Biochemist: The target is a cell division inhibitor from Bacillaceae: MDHLVFTYRTHIHAPIETVWNFFSTADNLAKITTFPKVTILTNPSTTKGNTILMKLNFFFLSAHWASVIEDVEAPHFFIDKGEKIPFPFKEWHHKHRFYSLGSQTVMEDIVTFKAWVPSYISKPILTNMFKEREEAIRKEFNNGNSKCKGAT

The starting minibinder is: NAEELKERVKLVVVLLIQQARFLKRAGGDKKRKKKALKIMRAVIKVKKELKKQIRELEGEDGVPDD

This is the structural model for those sequences.
């Protein structure tokens, strides 16, 4: 069974250093994620060798996600690999890549994965996840005022 | 085992909720709505199969008590 690849691009109206600093800890993304509620249970730092354990709370169910940070090259990329990941995913390798485009930053999520369900199910699930993530990130950087909990 | 499969059934319900949220946000885009509904039907089939497997495992444990 071959691995599947999913790619998602997010355009962020901020310099690459600002965007990188946001992602240098899992806490920041967890705080802006509204559903599921994400609680970081371990050291949240995006540092090579660190295992980040997350609890995902769906009200009637919780699930755990554990990823190890395999590689980091600030401010350009970091890579995490799933050690414990919830159904429907079986294997998870996620490259987070950042580059400047004018005054903006482009964030690419490149996910190499296997799933317990066919790709016509798993890929739309990923699209929904990353579209919601994109919207939360863009609100955080584009509005930068009282509606985004004040200063970034 | 049956407990692991029951956990997967709960996660399938999560997937259905997330897909329903995406469907709501798609607005009037008929193409995206049709695709989302097809995916939801496929996910419901996965739930049904998991429940079948749970019944088979619990029946094989012998005594029907509930």
């Amino acid at each position: 069974m071959d691995h599947l690849v999913f790619t998602y691009r997010t355009h962020i109206h901020a310099p690459i250093e600002t965007v990188w600093n946001f992602f240098s800890t899992a806490d920041n993304l967890a705080k802006i994620t509204t559903f599921p509620k994400v609680t970081i249970l371990t050291n949240p730092s995006t540092t090579k060798g660190n295992t980040i354990l997350m609890k995902l709370n769906f009200f009637f169910l919780s699930a755990h996600w554990a990823s190890v940070i395999e590689d980091v090259e600030a401010p350009h990329f970091f890579i995490d690999k799933g050690e414990k990941i919830p159904f429907p995913f079986k294997e998870w390798h996620h490259k987070h890549r950042f580059y400047s485009l004018g005054s903006q930053t482009v964030m690419e999520d490149i996910v190499t994965f296997k799933a317990w369900v066919p790709s016509y199910i798993s890929k739309p699930i990923l699209t929904n996840m990353f579209k919601e993530r994109e919207e939360a990130i863009r609100k955080e950087f584009n509005n930068g005022n009282s509606k985004c909990k004040g200063a970034t | 085992n049956a407990e692991e499969l029951k956990e997967r059934v709960k996660l399938v319900v999560v997937l259905l909720i997330q897909q329903a949220r995406f469907l709501k946000r798609a607005g009037g885009d008929k193409k995206r709505k049709k695709k989302a509904l097809k995916i939801m039907r496929a996910v419901i089939k996965v739930k049904k199969e998991l429940k079948k497997q749970i019944r088979e495992l619990e029946g094989e444990d012998g005594v029907p008590d509930d």

All structures and binding changes here are computational predictions, not laboratory measurements.

What does V46E, in the binder's second helix, do?

Structural biologist: It ranks lower than the starting design, which remains our reference. Binder V46 rests against target V117, whereas the glutamate design cannot be placed reliably on the target. A charge is probably unwelcome at this nonpolar contact.

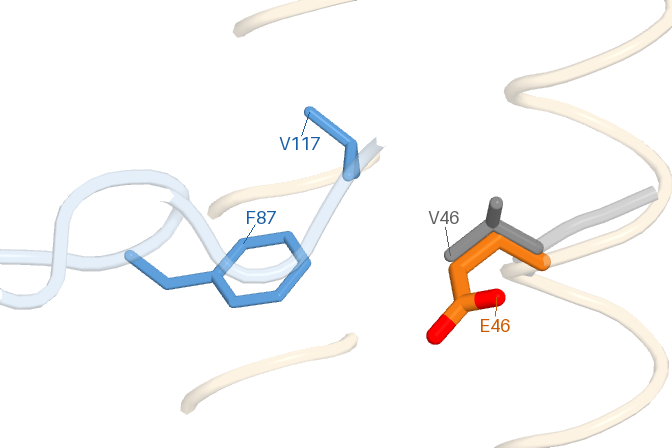
V46E beside target F87 and V117, with the old side chain gray, the new one orange and target residues blue. Only one of the repeated predictions is pictured each time, with dashes for its possible hydrogen bonds; the discussion ignores those that don't recur across predictions.

Biochemist: And E7H/V13F, in the first helix?

Structural biologist: Computed binding is about the same, so the reference stands. Binder E7 only grazes target L61 and S62, while histidine contacts L61 and A63 and hydrogen-bonds to the S62 backbone. Either side chain at 13 meets target F60. Binder Q19 loses its hydrogen bond to target N128, perhaps offsetting the gains.

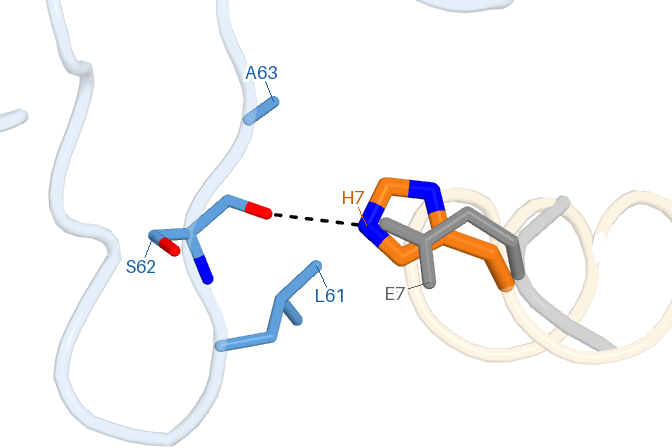
E7H with target L61, S62 and A63.

Biochemist: What about L15P/R25Y, in the same helix?

Structural biologist: The pair is predicted to be harmful. In the reference, L15 lies against target P88 and I125, and binder R25 contacts target E132 and forms a salt bridge with E135. The new design's placement is uncertain. Proline could distort the helix and tyrosine removes a charge, so either might be responsible.

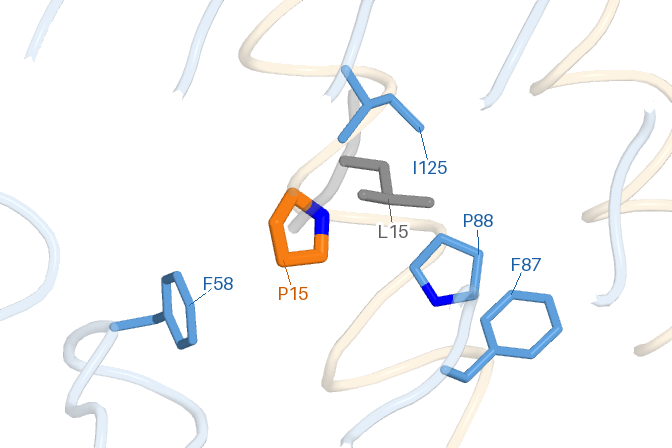
L15P overlaid on the earlier design's pose, with target F58, F87, P88 and I125.

Biochemist: How does I17D fare?

Structural biologist: Computed binding goes down. Binder I17, in the first helix, leans on target F60, and no dependable binding mode emerges with aspartate. A small, charged side chain is probably a poor partner for that aromatic ring.

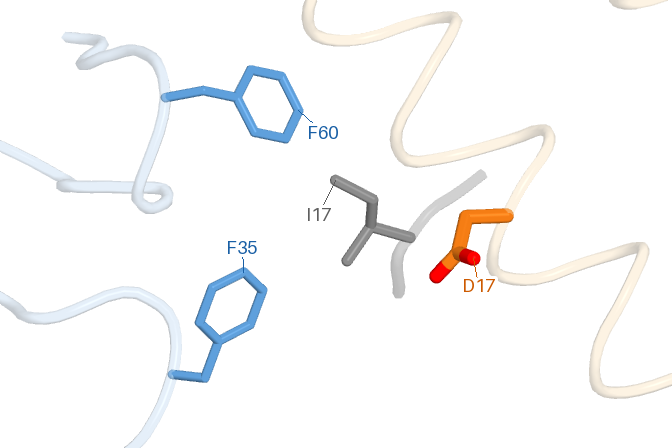
I17D near target F35 and F60.

Biochemist: And I17V at the same position?

Structural biologist: That is predicted to be harmless, with no real gain, so the reference keeps isoleucine. Valine preserves the contact with target F60 and also meets F35. Together with the aspartate result, this suggests that nonpolar character matters more here than exact size.

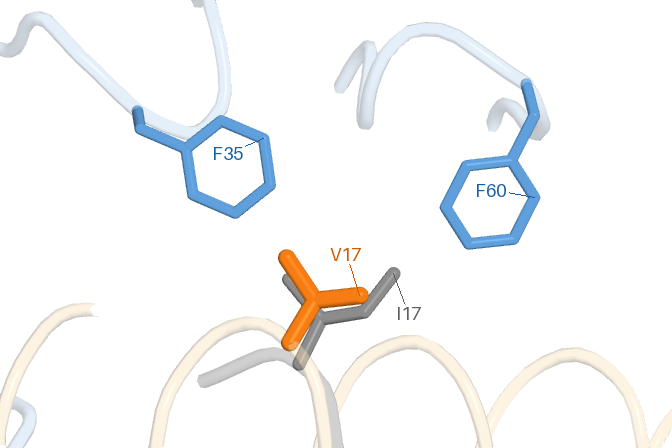
I17V with target F35 and F60.

Biochemist: What happens with E7N/R8W, early in the first helix?

Structural biologist: It is predicted to weaken binding. Binder E7 just skims target L61 and S62, but binder R8 lies against target F87 and W116. Arginine's flat, charged tip suits aromatic rings, so losing it may be the cost. However, the new contacts are uncertain, and both replacements come together.

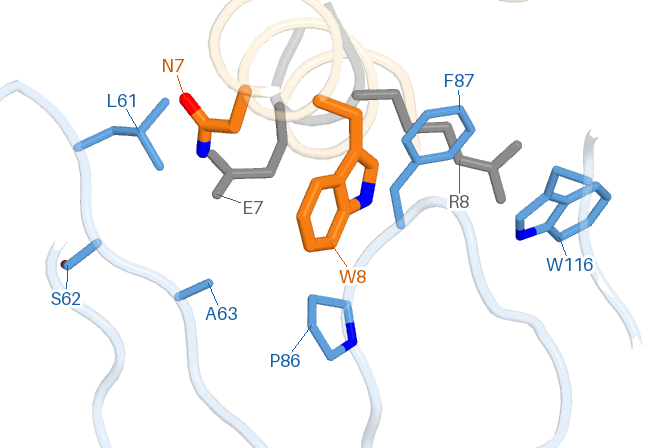
E7N/R8W with target L61, S62, A63, P86, F87 and W116.

Biochemist: And V14W/R21V, further along?

Structural biologist: This design ranks lower. Binder V14 touches target F58 and F60, while binder R21 meets target F35 and forms a salt bridge with E132. Tryptophan's rigid bulk may not fit, but without a trustworthy bound structure, this pair alone cannot tell us which replacement hurts.

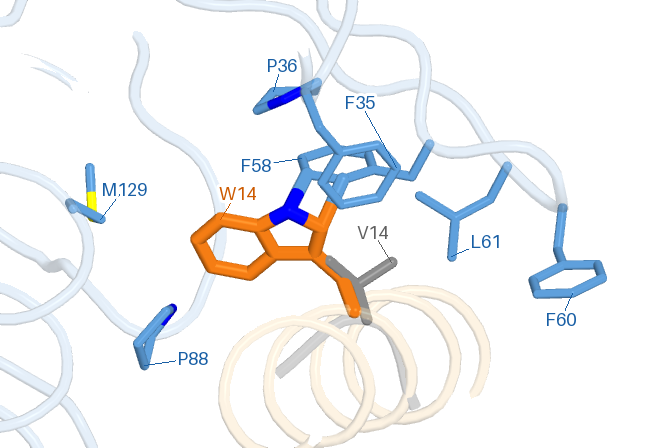
V14W among target F35, P36, F58, F60, L61, P88 and M129.

Biochemist: What does L11S/V14M do in that helix?

Structural biologist: Computed binding goes up sharply, and this becomes the reference. Where valine meets target F58 and F60, methionine reaches along the strand residues F58, L61, S62 and A63. Serine at 11 keeps leucine's contact with target F87 but gives up L61. The smaller residue may make room for flexible methionine, though neither can be credited alone.

Elsewhere, binder V13 shifts from target F60 to L61, binder Q18 gains target F58, and binder R21 hydrogen-bonds to target T34. Binder A42 loses target Y120.

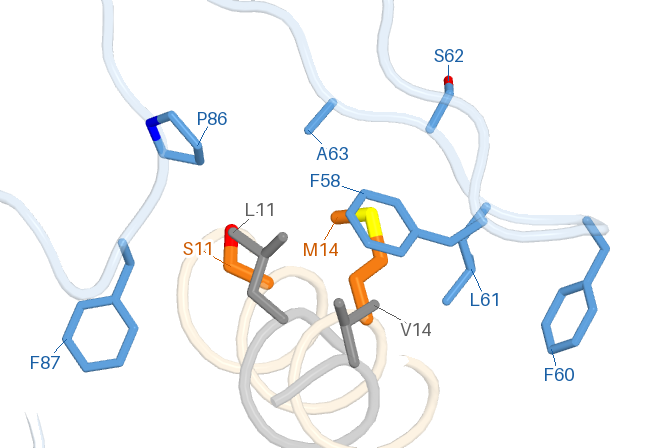
L11S/V14M with target F58, F60, L61, S62, A63, P86 and F87.

Biochemist: How does M14T compare with that reference?

Structural biologist: It ranks far lower, and its position on the target is unresolved. Short, polar threonine probably cannot cover target F58 and L61 through A63 as methionine does, and it is less suited to a helix. This supports an important role for binder M14.

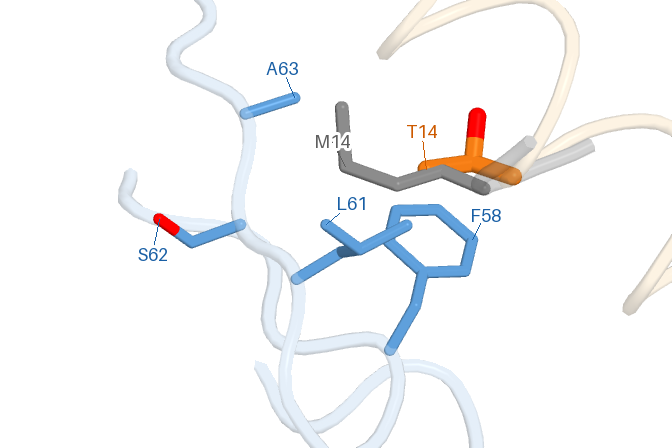
M14T beside target F58, L61, S62 and A63.

Biochemist: What about R21M/F22K, late in the first helix?

Structural biologist: Together they are predicted to be very harmful. Binder R21 contacts target T34 and F35, and binder F22 lies across target N128 and E132. The new arrangement is unreliable. Lysine may be a poor substitute for a broad ring against that target helix, although its effect isn't isolated.

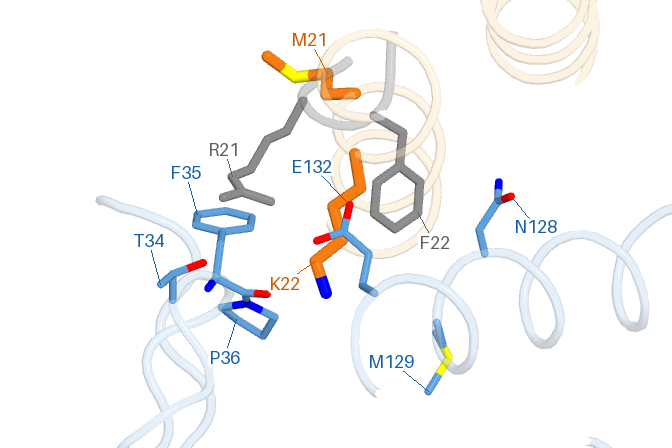
R21M/F22K overlaid on the earlier design's pose, with target T34, F35, P36, N128, M129 and E132.

Biochemist: And R8H/R25S, at opposite ends of the first helix?

Structural biologist: Computed binding goes down steeply, leaving no well-defined complex. In the reference, R8 meets target F87 and W116, and binder R25 pairs with target E132. Both replacements are shorter and largely uncharged, so the helix may lose a hold at either end or both.

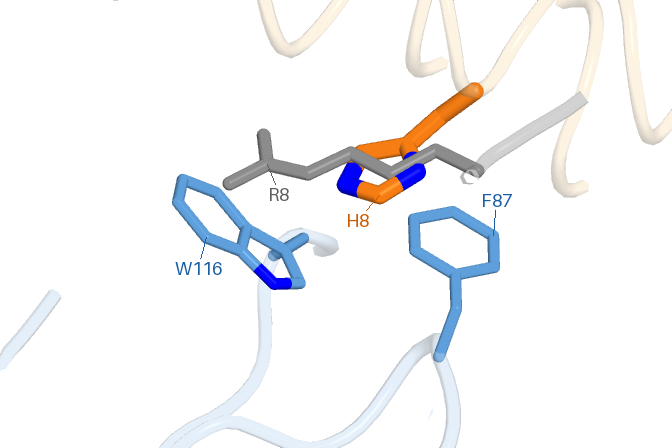
R8H with target F87 and W116.

Biochemist: What comes of V13K/A36I, one in each helix?

Structural biologist: It ranks higher, and both replacements enter the reference. Lysine only brushes target L61, which valine contacts more fully. Binder A36 has no consistent partner, and isoleucine hardly reaches target N128. Those contacts don't explain the gain. It may be indirect: binder K10 gains a hydrogen bond to the target S62 backbone, and binder R32 gains one to target N128 while losing its salt bridge with E135.

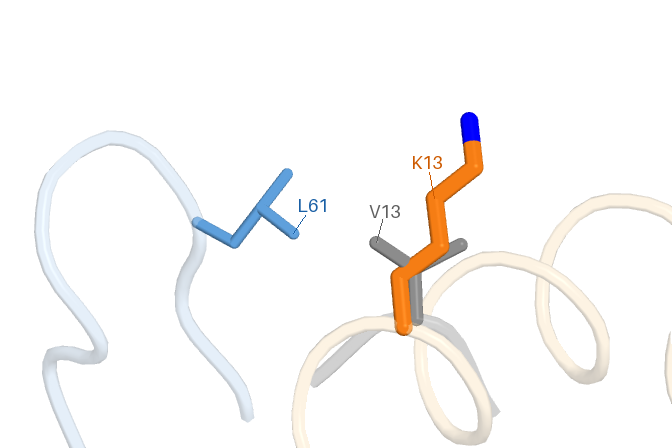
V13K beside target L61.

Biochemist: And V43I, in the second helix?

Structural biologist: It is predicted to strengthen binding and is carried forward. Valine scarcely reaches target I121, whereas isoleucine settles against target I125. The extra carbon seems to improve the fit against this nonpolar face of the target helix.

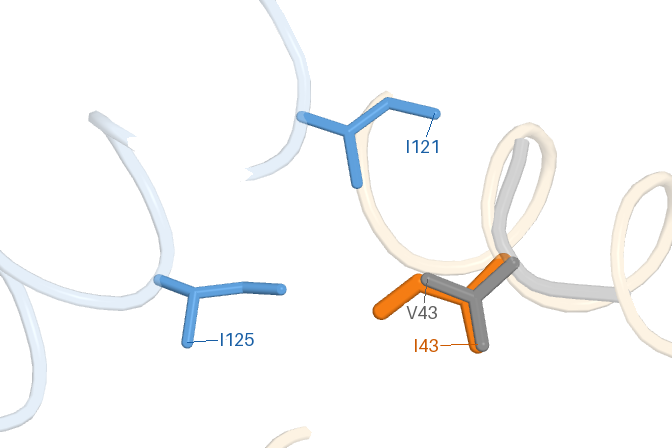
V43I with target I121 and I125.

Biochemist: Back in the first helix, what does R25K do?

Structural biologist: The ranking is essentially unchanged, and the reference keeps arginine. Both side chains form salt bridges with target E132 and E135, and lysine also rests against E132. Either long, positive side chain appears to suit this acidic patch.

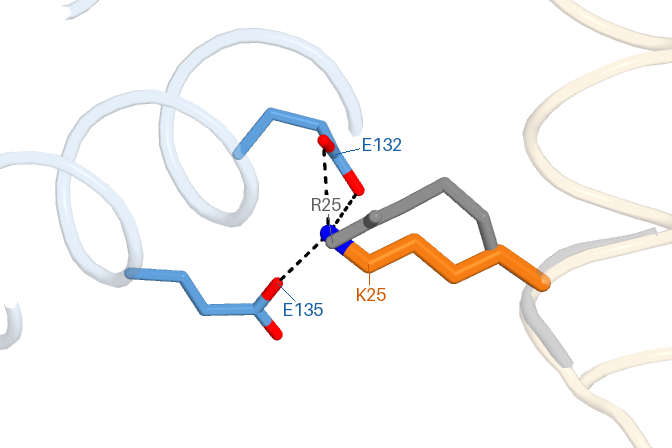
R25K with target E132 and E135.

Biochemist: How about V46L?

Structural biologist: That replacement is predicted to be harmful. Valine touches target F87 and V117, but leucine keeps only F87, and binder L50 loses its own contact with that ring. With both glutamate and leucine ranking lower, the site seems to need a compact shape as well as nonpolar chemistry.

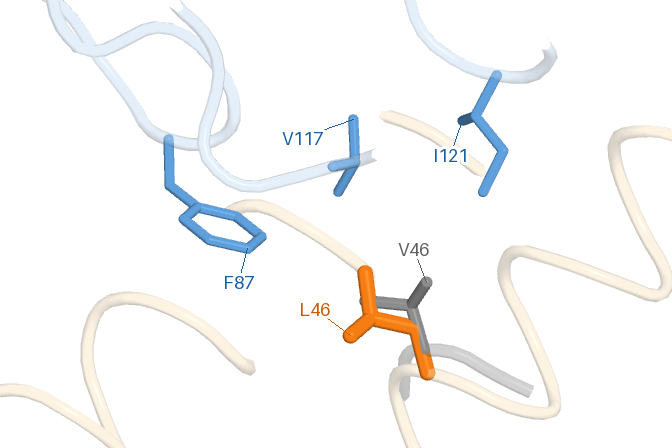
V46L near target F87, V117 and I121.

Biochemist: And K10E/I43Y, spanning both helices?

Structural biologist: Computed binding goes down. Glutamate loses lysine's hydrogen bond to the target S62 backbone and most of its contact with L61. Tyrosine keeps target I125, adds I121 and hydrogen-bonds to the I121 backbone, while binder R32 stops resting against target K131. The losses at binder position 10 or tyrosine's bulk could outweigh the added contacts.

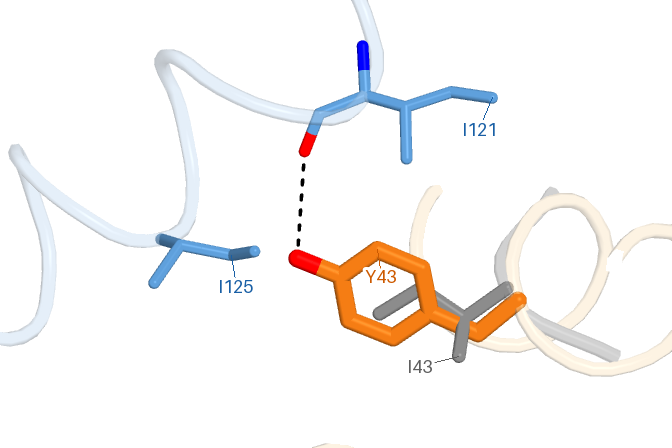
I43Y with target I121 and I125.

Biochemist: What does R8G do?

Structural biologist: It is predicted to weaken binding greatly. Glycine keeps neither of arginine's contacts with target F87 and W116. Binder Q19 also loses its hydrogen bond to target N128, and binder V46 loses target V117. This single replacement suggests that R8 is an anchor, though glycine may also loosen the helix.

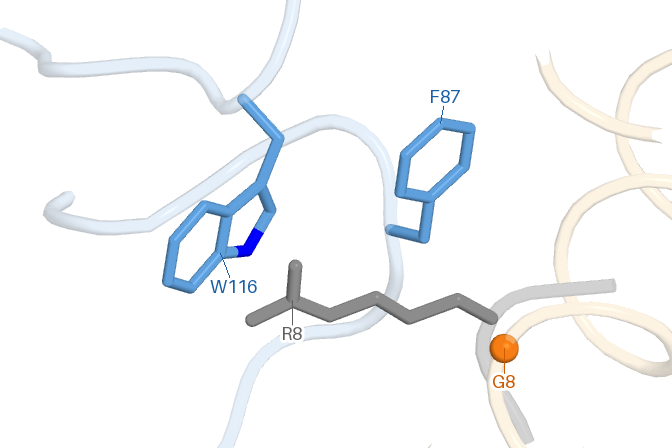
R8G beside target F87 and W116.

Biochemist: And R21V by itself?

Structural biologist: It is predicted to be helpful and becomes the reference. Valine gives up arginine's hydrogen bond to target T34, keeps F35 and adds F59, so a small nonpolar group seems to suit these aromatic loop residues. Binder Q18 gains target F35, and binder F22 gains target M129. Binder R25 takes over the bond to target T34 while losing its salt bridge with E135. This points to tryptophan as the problem in V14W/R21V, although the surrounding sequence differs.

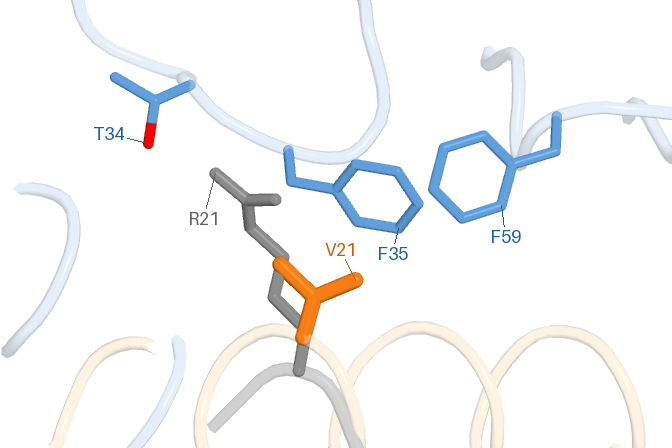
R21V with target T34, F35 and F59.

Biochemist: Which design ranks highest overall?

Structural biologist: The one carrying L11S/V13K/V14M/R21V/A36I/V43I, which ranks far higher than the start and has a confidently predicted interface. Its sequence is: NAEELKERVKSVKMLLIQQAVFLKRAGGDKKRKKKILKIMRAIIKVKKELKKQIRELEGEDGVPDD

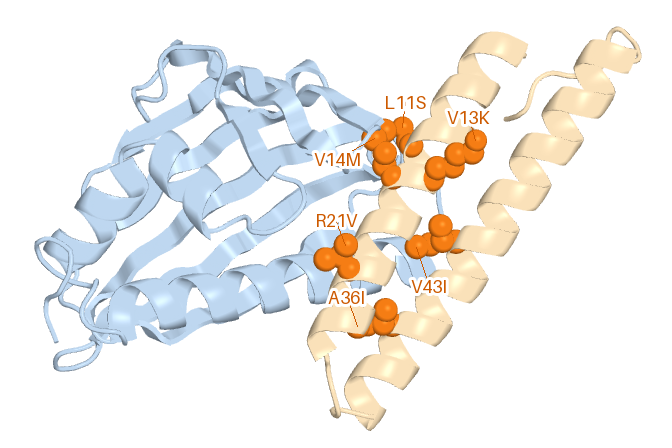
The whole final complex, with the target pale blue, the binder pale orange and side chains that differ from the start as orange spheres.

Biochemist: So what does this target want from a binder?

Structural biologist: The predictions favor a largely nonpolar face flanked by positive charges. On the binder's first helix, they favor arginine at 8 against target F87 and W116, and flexible methionine at 14 along the target's strands. Nonpolar side chains such as isoleucine at 17 and valine at 21 suit target F35 and F59, while arginine or lysine at 25 suits target E132. Binder L15 against target P88 and I125, binder F22 against target M129, and binder K10 against target L61 also look worth keeping, though the evidence comes from paired replacements. On the second helix, they favor isoleucine at 43 against target I125, and valine at 46 against target F87 and V117.

They argue against acidic residues at binder positions 17 and 46, leucine at 46, threonine at 14 and glycine at 8. Less certainly, they also disfavor proline at 15 and bulky rings at 14 or 43.